# Substitutions in a nanobody against a Perkinsus marinus protein

The starting design is a 124-residue nanobody (VHH) that finds no reliable docking position on its target, a putative membrane-associated progesterone receptor from Perkinsus marinus, possibly just one domain of it. All structures and binding effects here are computed, and none is measured.

Target sequence: MTIPTKAGWTAAELSAYDGSNDTPILIGVKGKVYNVWTRPDFYGPGGGYHVFAGRDASRLLAKGILDEADDNGEELNKHELEQLDDWAQMFESKYPYVGTLAE

Starting nanobody: QVQLVESGGSLVQPGGSLRLSCAASGRTFSNYIMGWFRQAPGKEREFVAAISSNGGEINYADSAKGRFTLSRDNTKNTVYLQMNSLKPDDTAVYYCAARLGFFIGRGEDTYDYWGQGTQVTVSS

Here is the predicted structure of the unmutated complex.
Amino acid sequence: MTIPTKAGWTAAELSAYDGSNDTPILIGVKGKVYNVWTRPDFYGPGGGYHVFAGRDASRLLAKGILDEADDNGEELNKHELEQLDDWAQMFESKYPYVGTLAE
Amino acid sequence: QVQLVESGGSLVQPGGSLRLSCAASGRTFSNYIMGWFRQAPGKEREFVAAISSNGGEINYADSAKGRFTLSRDNTKNTVYLQMNSLKPDDTAVYYCAARLGFFIGRGEDTYDYWGQGTQVTVSS
Repeated sequence: MTIPTKAGWTAAELSAYDGSNDTPILIGVKGKVYNVWTRPDFYGPGGGYHVFAGRDASRLLAKGILDEADDNGEELNKHELEQLDDWAQMFESKYPYVGTLAE
Repeated sequence: QVQLVESGGSLVQPGGSLRLSCAASGRTFSNYIMGWFRQAPGKEREFVAAISSNGGEINYADSAKGRFTLSRDNTKNTVYLQMNSLKPDDTAVYYCAARLGFFIGRGEDTYDYWGQGTQVTVSS
């Protein structure tokens, strides 16, 4: 399952791609967007990581949290930035890149 | 990338004990769920045990419960499998594995990085 590469995915555009109603599952990580269609058991509806689907997941991944309400909004510290970078490398290695995040 | 190197495999008698180590190279070991799998000759690789990134959750296969203890030392980037009361059926190549994630997975396909394995032989 593929989707054309696009520069500047907005939050509104991404939100349509959370795997609901058989859409592709797109996740934003560290300024880039990936299609995680191969793991709907993780990221699709009902999956343990579905909170990341259709959005910029960078802060959740960096902080190691699965609920937006747990994000206090503070700047990412060194450990959180390193954790985000590890996630970004994993996504880059395993899933098709489909563009960049808009602001 | 994470590189994983197992050590500690050897020949031991039934009822004996052995401690396996897995040293991780690369950055941020503390971000990874670490697991052990084993593969006996002619068999599929099977889950043995896994430990969450912070050490707060540990999951053991039924064959390992009560005999094996998994622990981690994030300051040394190392995970340890203490194996007691070893039986001939424990003979296998033991593999260290790592993944990013929030939930321990028991399937080998959920793990992204693998070591080369260390041989454990339990025999008279």

Residues are numbered sequentially along each chain, without an antibody numbering scheme. Each step alters the nanobody and is compared with the parent sequence, the best design up to that point.

## Step 1: F103I/G105Y

With F103I/G105Y, predicted binding is stronger, and the pair is carried forward. CDR3 now has a defined place on the target. Its Ile103 rests against target Gly48, Tyr49 and Leu66, with a backbone hydrogen bond to Tyr49. Its Tyr105 lies against target Phe42 and Tyr49 and hydrogen-bonds to the Gly48 backbone. A ring in place of glycine plausibly suits this aromatic patch, though either substitution could be responsible.

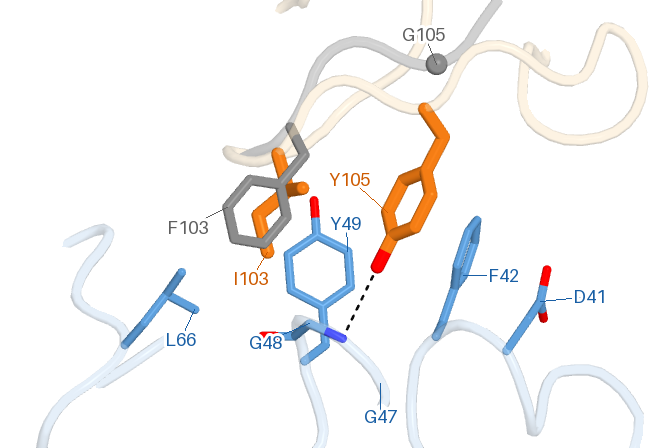
F103I/G105Y beside target Phe42, Gly48, Tyr49 and Leu66, with old side chains gray, new ones orange and target residues blue. In every panel, a dashed line is a polar contact in that particular model; the description keeps to bonds found in a majority of the models.

## Step 2: L100K/Y105Q

L100K/Y105Q is predicted to weaken binding greatly and is dropped. In the parent, CDR3 Leu100 leans on target Asp86 and Trp87, while Tyr105 covers target Phe42 and Tyr49. The variant cannot be docked with confidence. Both replacements are polar, so lost hydrophobic contact is a likely cause.

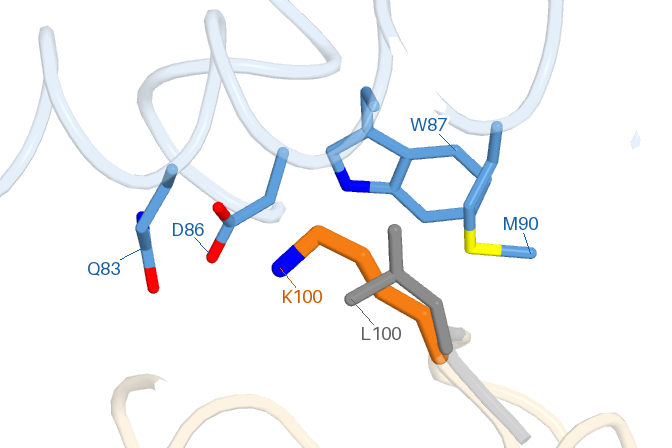
L100K with target Gln83, Asp86, Trp87 and Met90.

## Step 3: L100I

Predicted binding is improved by L100I, which joins the parent sequence. Isoleucine keeps leucine's contacts with target Asp86 and Trp87 and adds Met90. The two side chains are isomers, so branching nearer the backbone seems to fit this helical surface better. The gain comes even though nanobody Thr28 loses its packing on target Asp86, and Tyr105 its hydrogen bond to target Gly48.

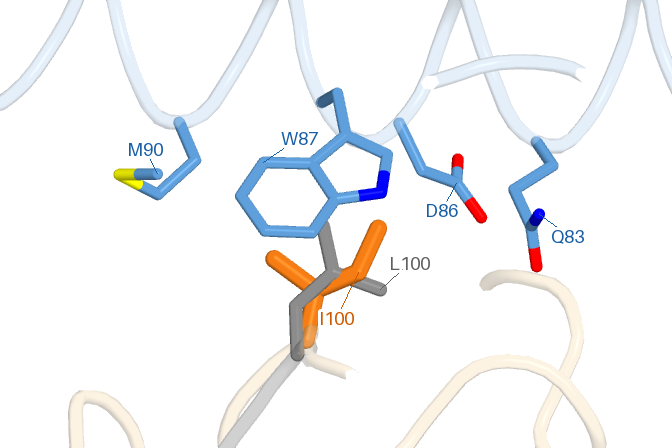
L100I among target Gln83, Asp86, Trp87 and Met90.

## Step 4: D112N

D112N reduces predicted binding, so the parent stands. CDR3 Asp112 forms a salt bridge with target Lys94, whereas neutral asparagine only grazes Lys94 and Met90. Nanobody Tyr32 gains packing and a hydrogen bond with target Asp86, but in this sequence that apparently does not offset removing the charge.

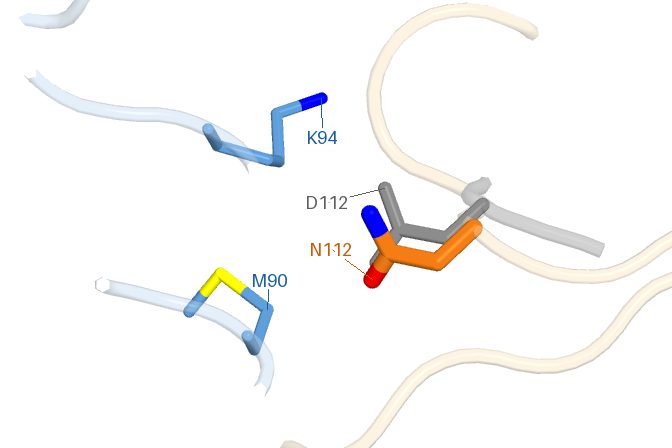
D112N near target Met90 and Lys94.

## Step 5: R99I/I103D

For R99I/I103D, predicted binding is much weaker, and neither substitution is kept. The parent's Arg99 hydrogen-bonds to target Tyr49, and its Ile103 sits against target Gly48, Tyr49 and Leu66. The variant has no dependable binding position. Burying a carboxylate on that largely nonpolar patch would be costly, although losing the arginine may also contribute.

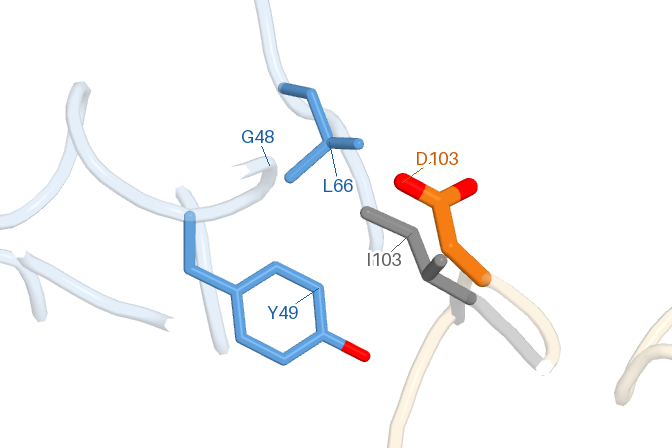
I103D next to target Gly48, Tyr49 and Leu66.

## Step 6: R27L/T28R

R27L/T28R is predicted to strengthen binding, and the variant becomes the parent. In CDR1, Arg27 gives up salt bridges to target Asp85 and Asp86, and Leu27 makes no lasting contact. Position 28 goes from a threonine skimming target Glu82 and Asp86 to an arginine that packs and forms salt bridges with both, also hydrogen-bonding to the Glu82 backbone. The positive charge thus seems better placed on this acidic helix. Elsewhere, nanobody Phe102 gains contact with target Phe52 and Leu61, and Arg99 loses its bond to target Tyr49.

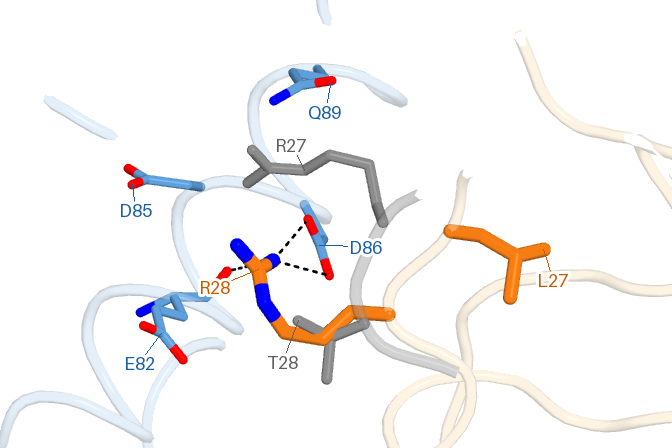
R27L/T28R alongside target Glu82, Asp85, Asp86 and Gln89.

## Step 7: D112N

On the new parent, D112N is predicted to be very harmful and is set aside. Nanobody Asp112 again trades its salt bridge with target Lys94 for asparagine's faint contact with Met90 and Lys94. No compensating contact appears this time, which may be why the penalty is larger.

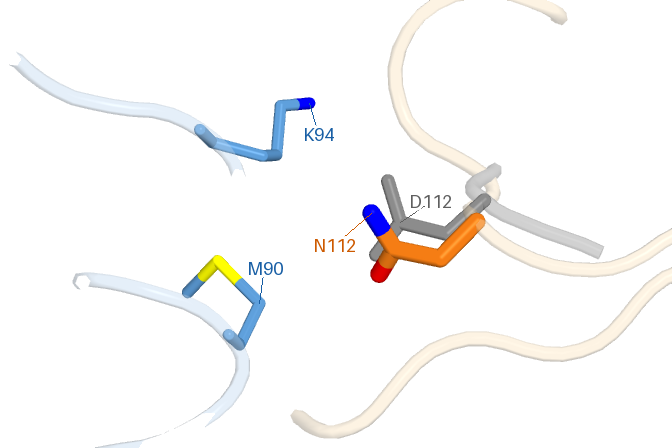
D112N with target Met90 and Lys94.

## Step 8: I103F/Y105R

Predicted binding is sharply reduced with I103F/Y105R, leaving the parent in place. Nanobody Ile103 and Tyr105 together cover target Phe42, Gly48, Tyr49 and Leu66, and the tyrosine's hydrogen bond to Gly48 is present again in the parent. Without them, the placement becomes uncertain. Phenylalanine may be too bulky, or arginine a poor substitute for a ring between aromatics.

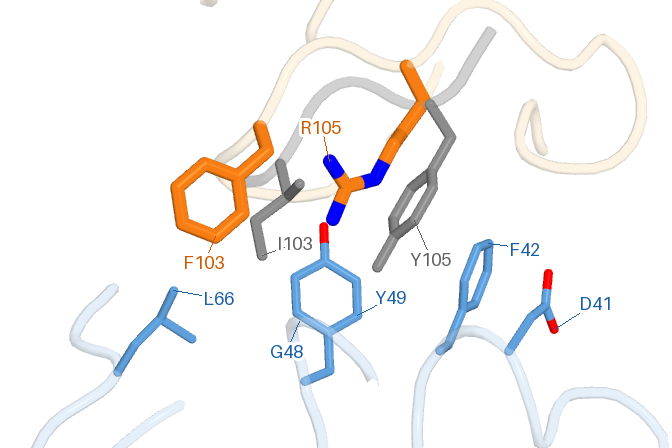
I103F/Y105R near target Phe42, Gly48, Tyr49 and Leu66.

## Step 9: D109G

D109G gives weaker predicted binding and is not retained. CDR3 Asp109 only brushes target Arg39, while glycine forms a backbone hydrogen bond to it, so the contacts alone do not explain the loss. The aspartate may supply longer-range attraction, or glycine may loosen the loop.

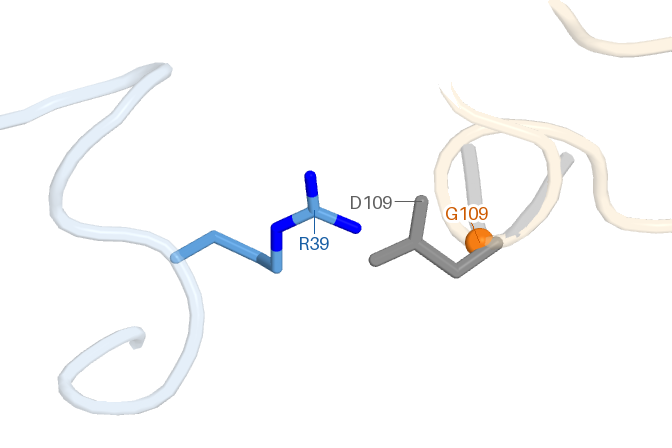
D109G beside target Arg39.

## Step 10: F102I/Y105R

F102I/Y105R is predicted to weaken binding severely, and the parent is unchanged. CDR3 Phe102 occupies a pocket formed by target Tyr49, Phe52, Leu61, Gly64, Leu66, Gln83 and Trp87, with a backbone hydrogen bond to Tyr49. Nanobody Tyr105 lies on target Phe42 and Tyr49. With both rings gone, no convincing complex emerges, probably because too much nonpolar packing is lost.

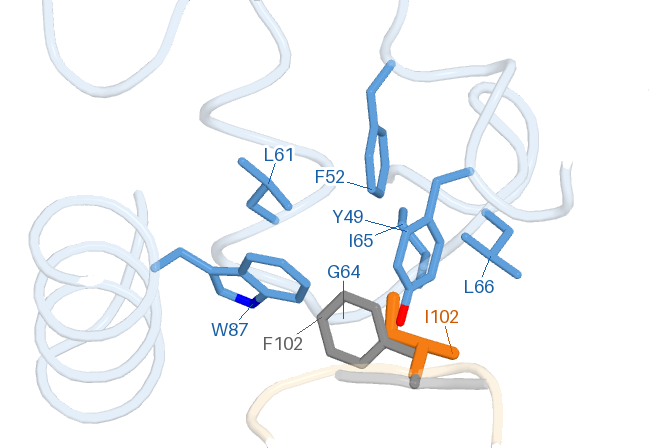
F102I amid target Tyr49, Phe52, Leu61, Gly64, Leu66 and Trp87.

## Step 11: R28T/D109E

With R28T/D109E, predicted binding is far weaker, and the pair is discarded. Nanobody Thr28 scarcely reaches target Glu82 and Asp86, where arginine supplies packing, salt bridges and a hydrogen bond. Glu109 keeps aspartate's charge and has only glancing contact with target Arg39 and Lys94. The contacts point to the arginine as the main loss, but the substitutions are not separated.

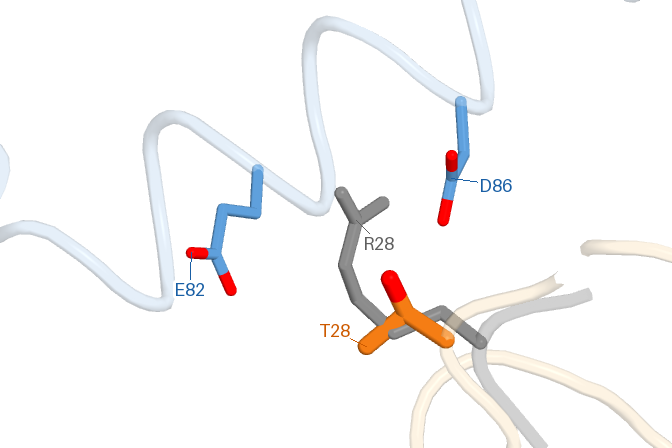
R28T facing target Glu82 and Asp86.

## Step 12: G101F/I103L

G101F/I103L greatly reduces predicted binding and goes no further. The parent's Gly101 lightly touches target Tyr49 and Trp87, and its Ile103 fits against target Gly48, Tyr49 and Leu66. The variant lacks a trustworthy docked position. A large ring may crowd the space around the glycine, though leucine's different branching could matter too.

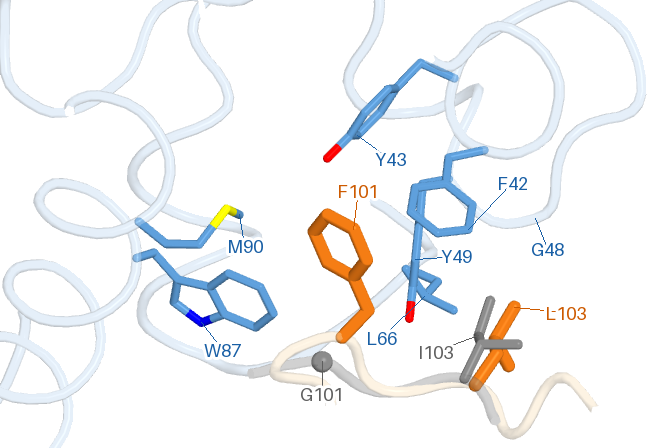
G101F/I103L with target Phe42, Gly48, Tyr49, Leu66 and Trp87.

## Step 13: N31G/Y105F

Predicted binding is much weaker for N31G/Y105F, so the parent stays. CDR1 Asn31 packs against target Gln83 and hydrogen-bonds to Asp86, while glycine leaves only a trace of the Gln83 contact. Nanobody Phe105 still covers target Phe42 and Tyr49 but lacks the hydroxyl for bonding to Gly48. Nanobody Arg28 also loses packing on target Asp86. Since the Gly48 bond comes and goes even with tyrosine, disruption of CDR1 may be the larger cost.

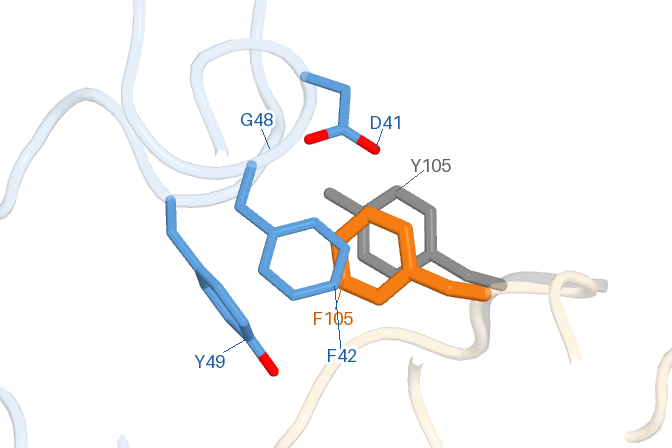
Y105F against target Asp41, Phe42, Gly48 and Tyr49.

## Step 14: N31Y/I100L

N31Y/I100L is predicted to be strongly harmful and is left behind. Nanobody Tyr31 hydrogen-bonds to target Glu82 and the His79 backbone and packs on Glu82 and Gln83, but gives up asparagine's bond to Asp86. Leu100 keeps target Asp86 and Trp87 and loses Met90, undoing step 3. Nanobody Arg99 regains its bond to target Tyr49. The added hydrogen bonds appear to be worth less than the Asp86 bond and Met90 contact together.

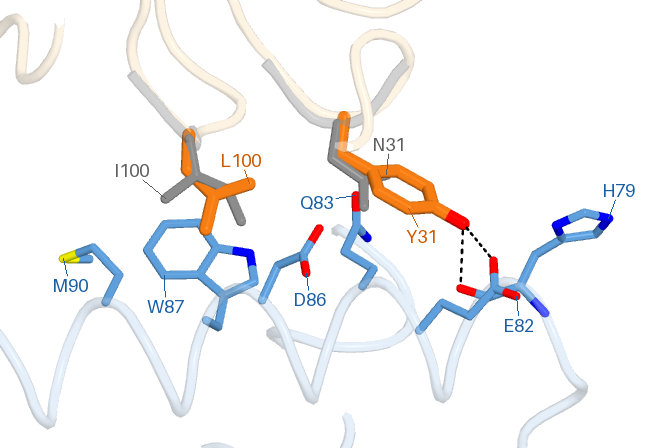
N31Y/I100L along target His79, Glu82, Gln83, Asp86, Trp87 and Met90.

## Step 15: R99V/D112N

R99V/D112N improves predicted binding, and both substitutions enter the parent sequence. Nanobody Arg99 is only marginally in contact with target Phe42 and Tyr49, and valine makes no persistent contact. Asn112 once more forfeits the salt bridge to target Lys94, so the contacts do not explain the gain.

D112N alone is unfavorable on this same parent, which suggests that R99V makes the difference, either by itself or through the pairing. Removing opposite charges together preserves net charge and may avoid leaving an uncompensated arginine near the interface.

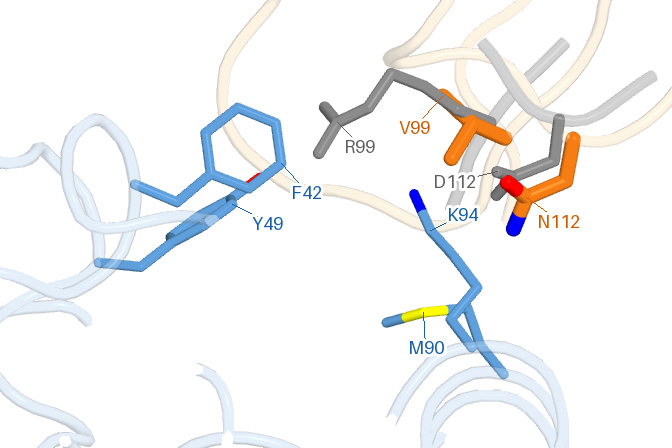
R99V/D112N with target Phe42, Tyr49, Met90 and Lys94.

## Step 16: N112W

Predicted binding is reduced by N112W, and asparagine is retained. Nanobody Asn112 hardly meets target Met90 and Lys94, whereas tryptophan packs against Ser93 and Lys94. The extra contact does not account for the result, though a bulky ring may be poorly suited to this polar spot.

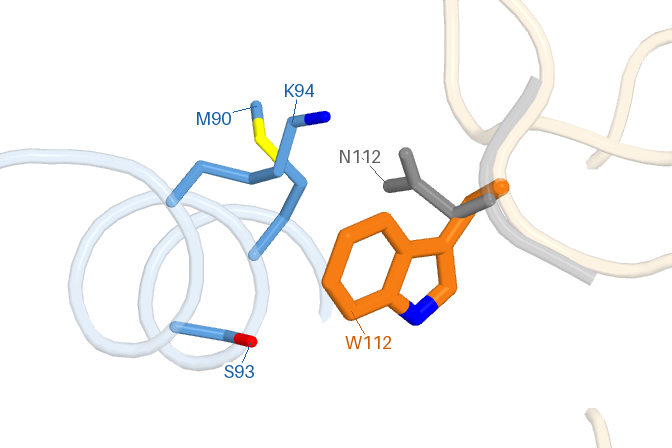
N112W near target Met90, Ser93 and Lys94.

## Step 17: G101S/F102I

G101S/F102I is predicted to weaken binding and is not adopted. Nanobody Ser101 adds a hydrogen bond to target Tyr49, which glycine only grazes. Ile102 preserves the backbone bond to Tyr49 and contact with target Tyr49, Gly64, Leu66 and Trp87, but no longer reaches Phe52, Leu61 or Gln83. An underfilled pocket probably outweighs the new bond.

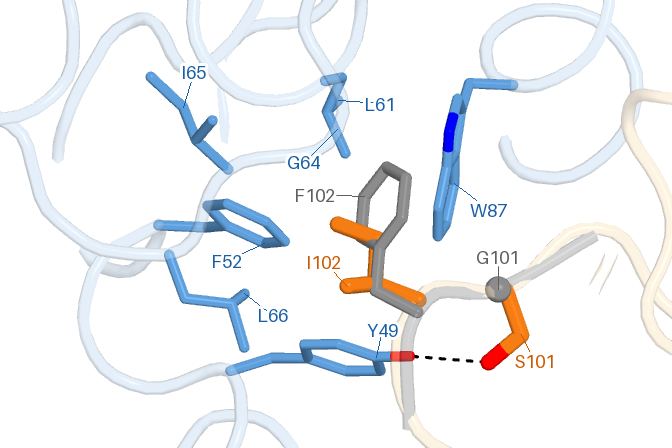
G101S/F102I by target Tyr49, Phe52, Leu61, Gly64, Leu66 and Trp87.

## The final design

The best design is the one from step 15, carrying R27L/T28R/R99V/L100I/F103I/G105Y/D112N. Its predicted binding is far stronger than that of the starting design, and its interface is modelled with confidence.

Final nanobody: QVQLVESGGSLVQPGGSLRLSCAASGLRFSNYIMGWFRQAPGKEREFVAAISSNGGEINYADSAKGRFTLSRDNTKNTVYLQMNSLKPDDTAVYYCAAVIGFIIYRGEDTYNYWGQGTQVTVSS

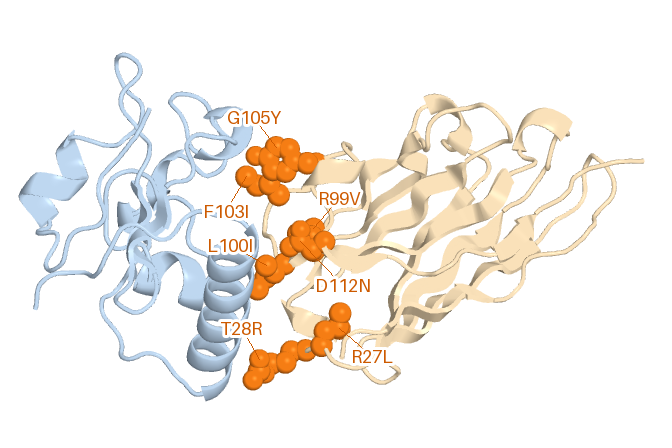
The whole final complex, with the target pale blue, the nanobody pale orange and side chains that differ from the start as orange spheres.

## What this target wants from a binder

The predictions favor a hydrophobic CDR3 centered on Phe102, whose ring fills the pocket lined by target Tyr49, Phe52, Leu61, Leu66 and Trp87. Beside it, they favor isoleucine at 100 to reach target Trp87 and Met90, glycine at 101, isoleucine at 103 against target Tyr49 and Leu66, and tyrosine at 105 over target Phe42 and Tyr49. The backbones of binder residues 102 and 103 hydrogen-bond to target Tyr49, and binder Thr110 adds contact with target Phe42.

Polar contacts flank this core. In CDR1, Arg28 pairs with target Glu82 and Asp86, and Asn31 hydrogen-bonds to Asp86. In CDR3, Asp109 forms a salt bridge with target Arg39 in the final model. The bridge from binder Asp112 to target Lys94 appears dispensable when Arg99 is replaced by valine, but not while that arginine remains.

The predictions disfavor charged or strongly polar replacements at binder positions 100, 103 and 105, a smaller side chain at 102, and losing Arg28 or Asn31, although these lessons come from paired substitutions. They also disfavor glycine at 109 and bulk at 101 or 112. Throughout, close nonpolar fit and well-placed charges appear to matter more than extra hydrogen bonds.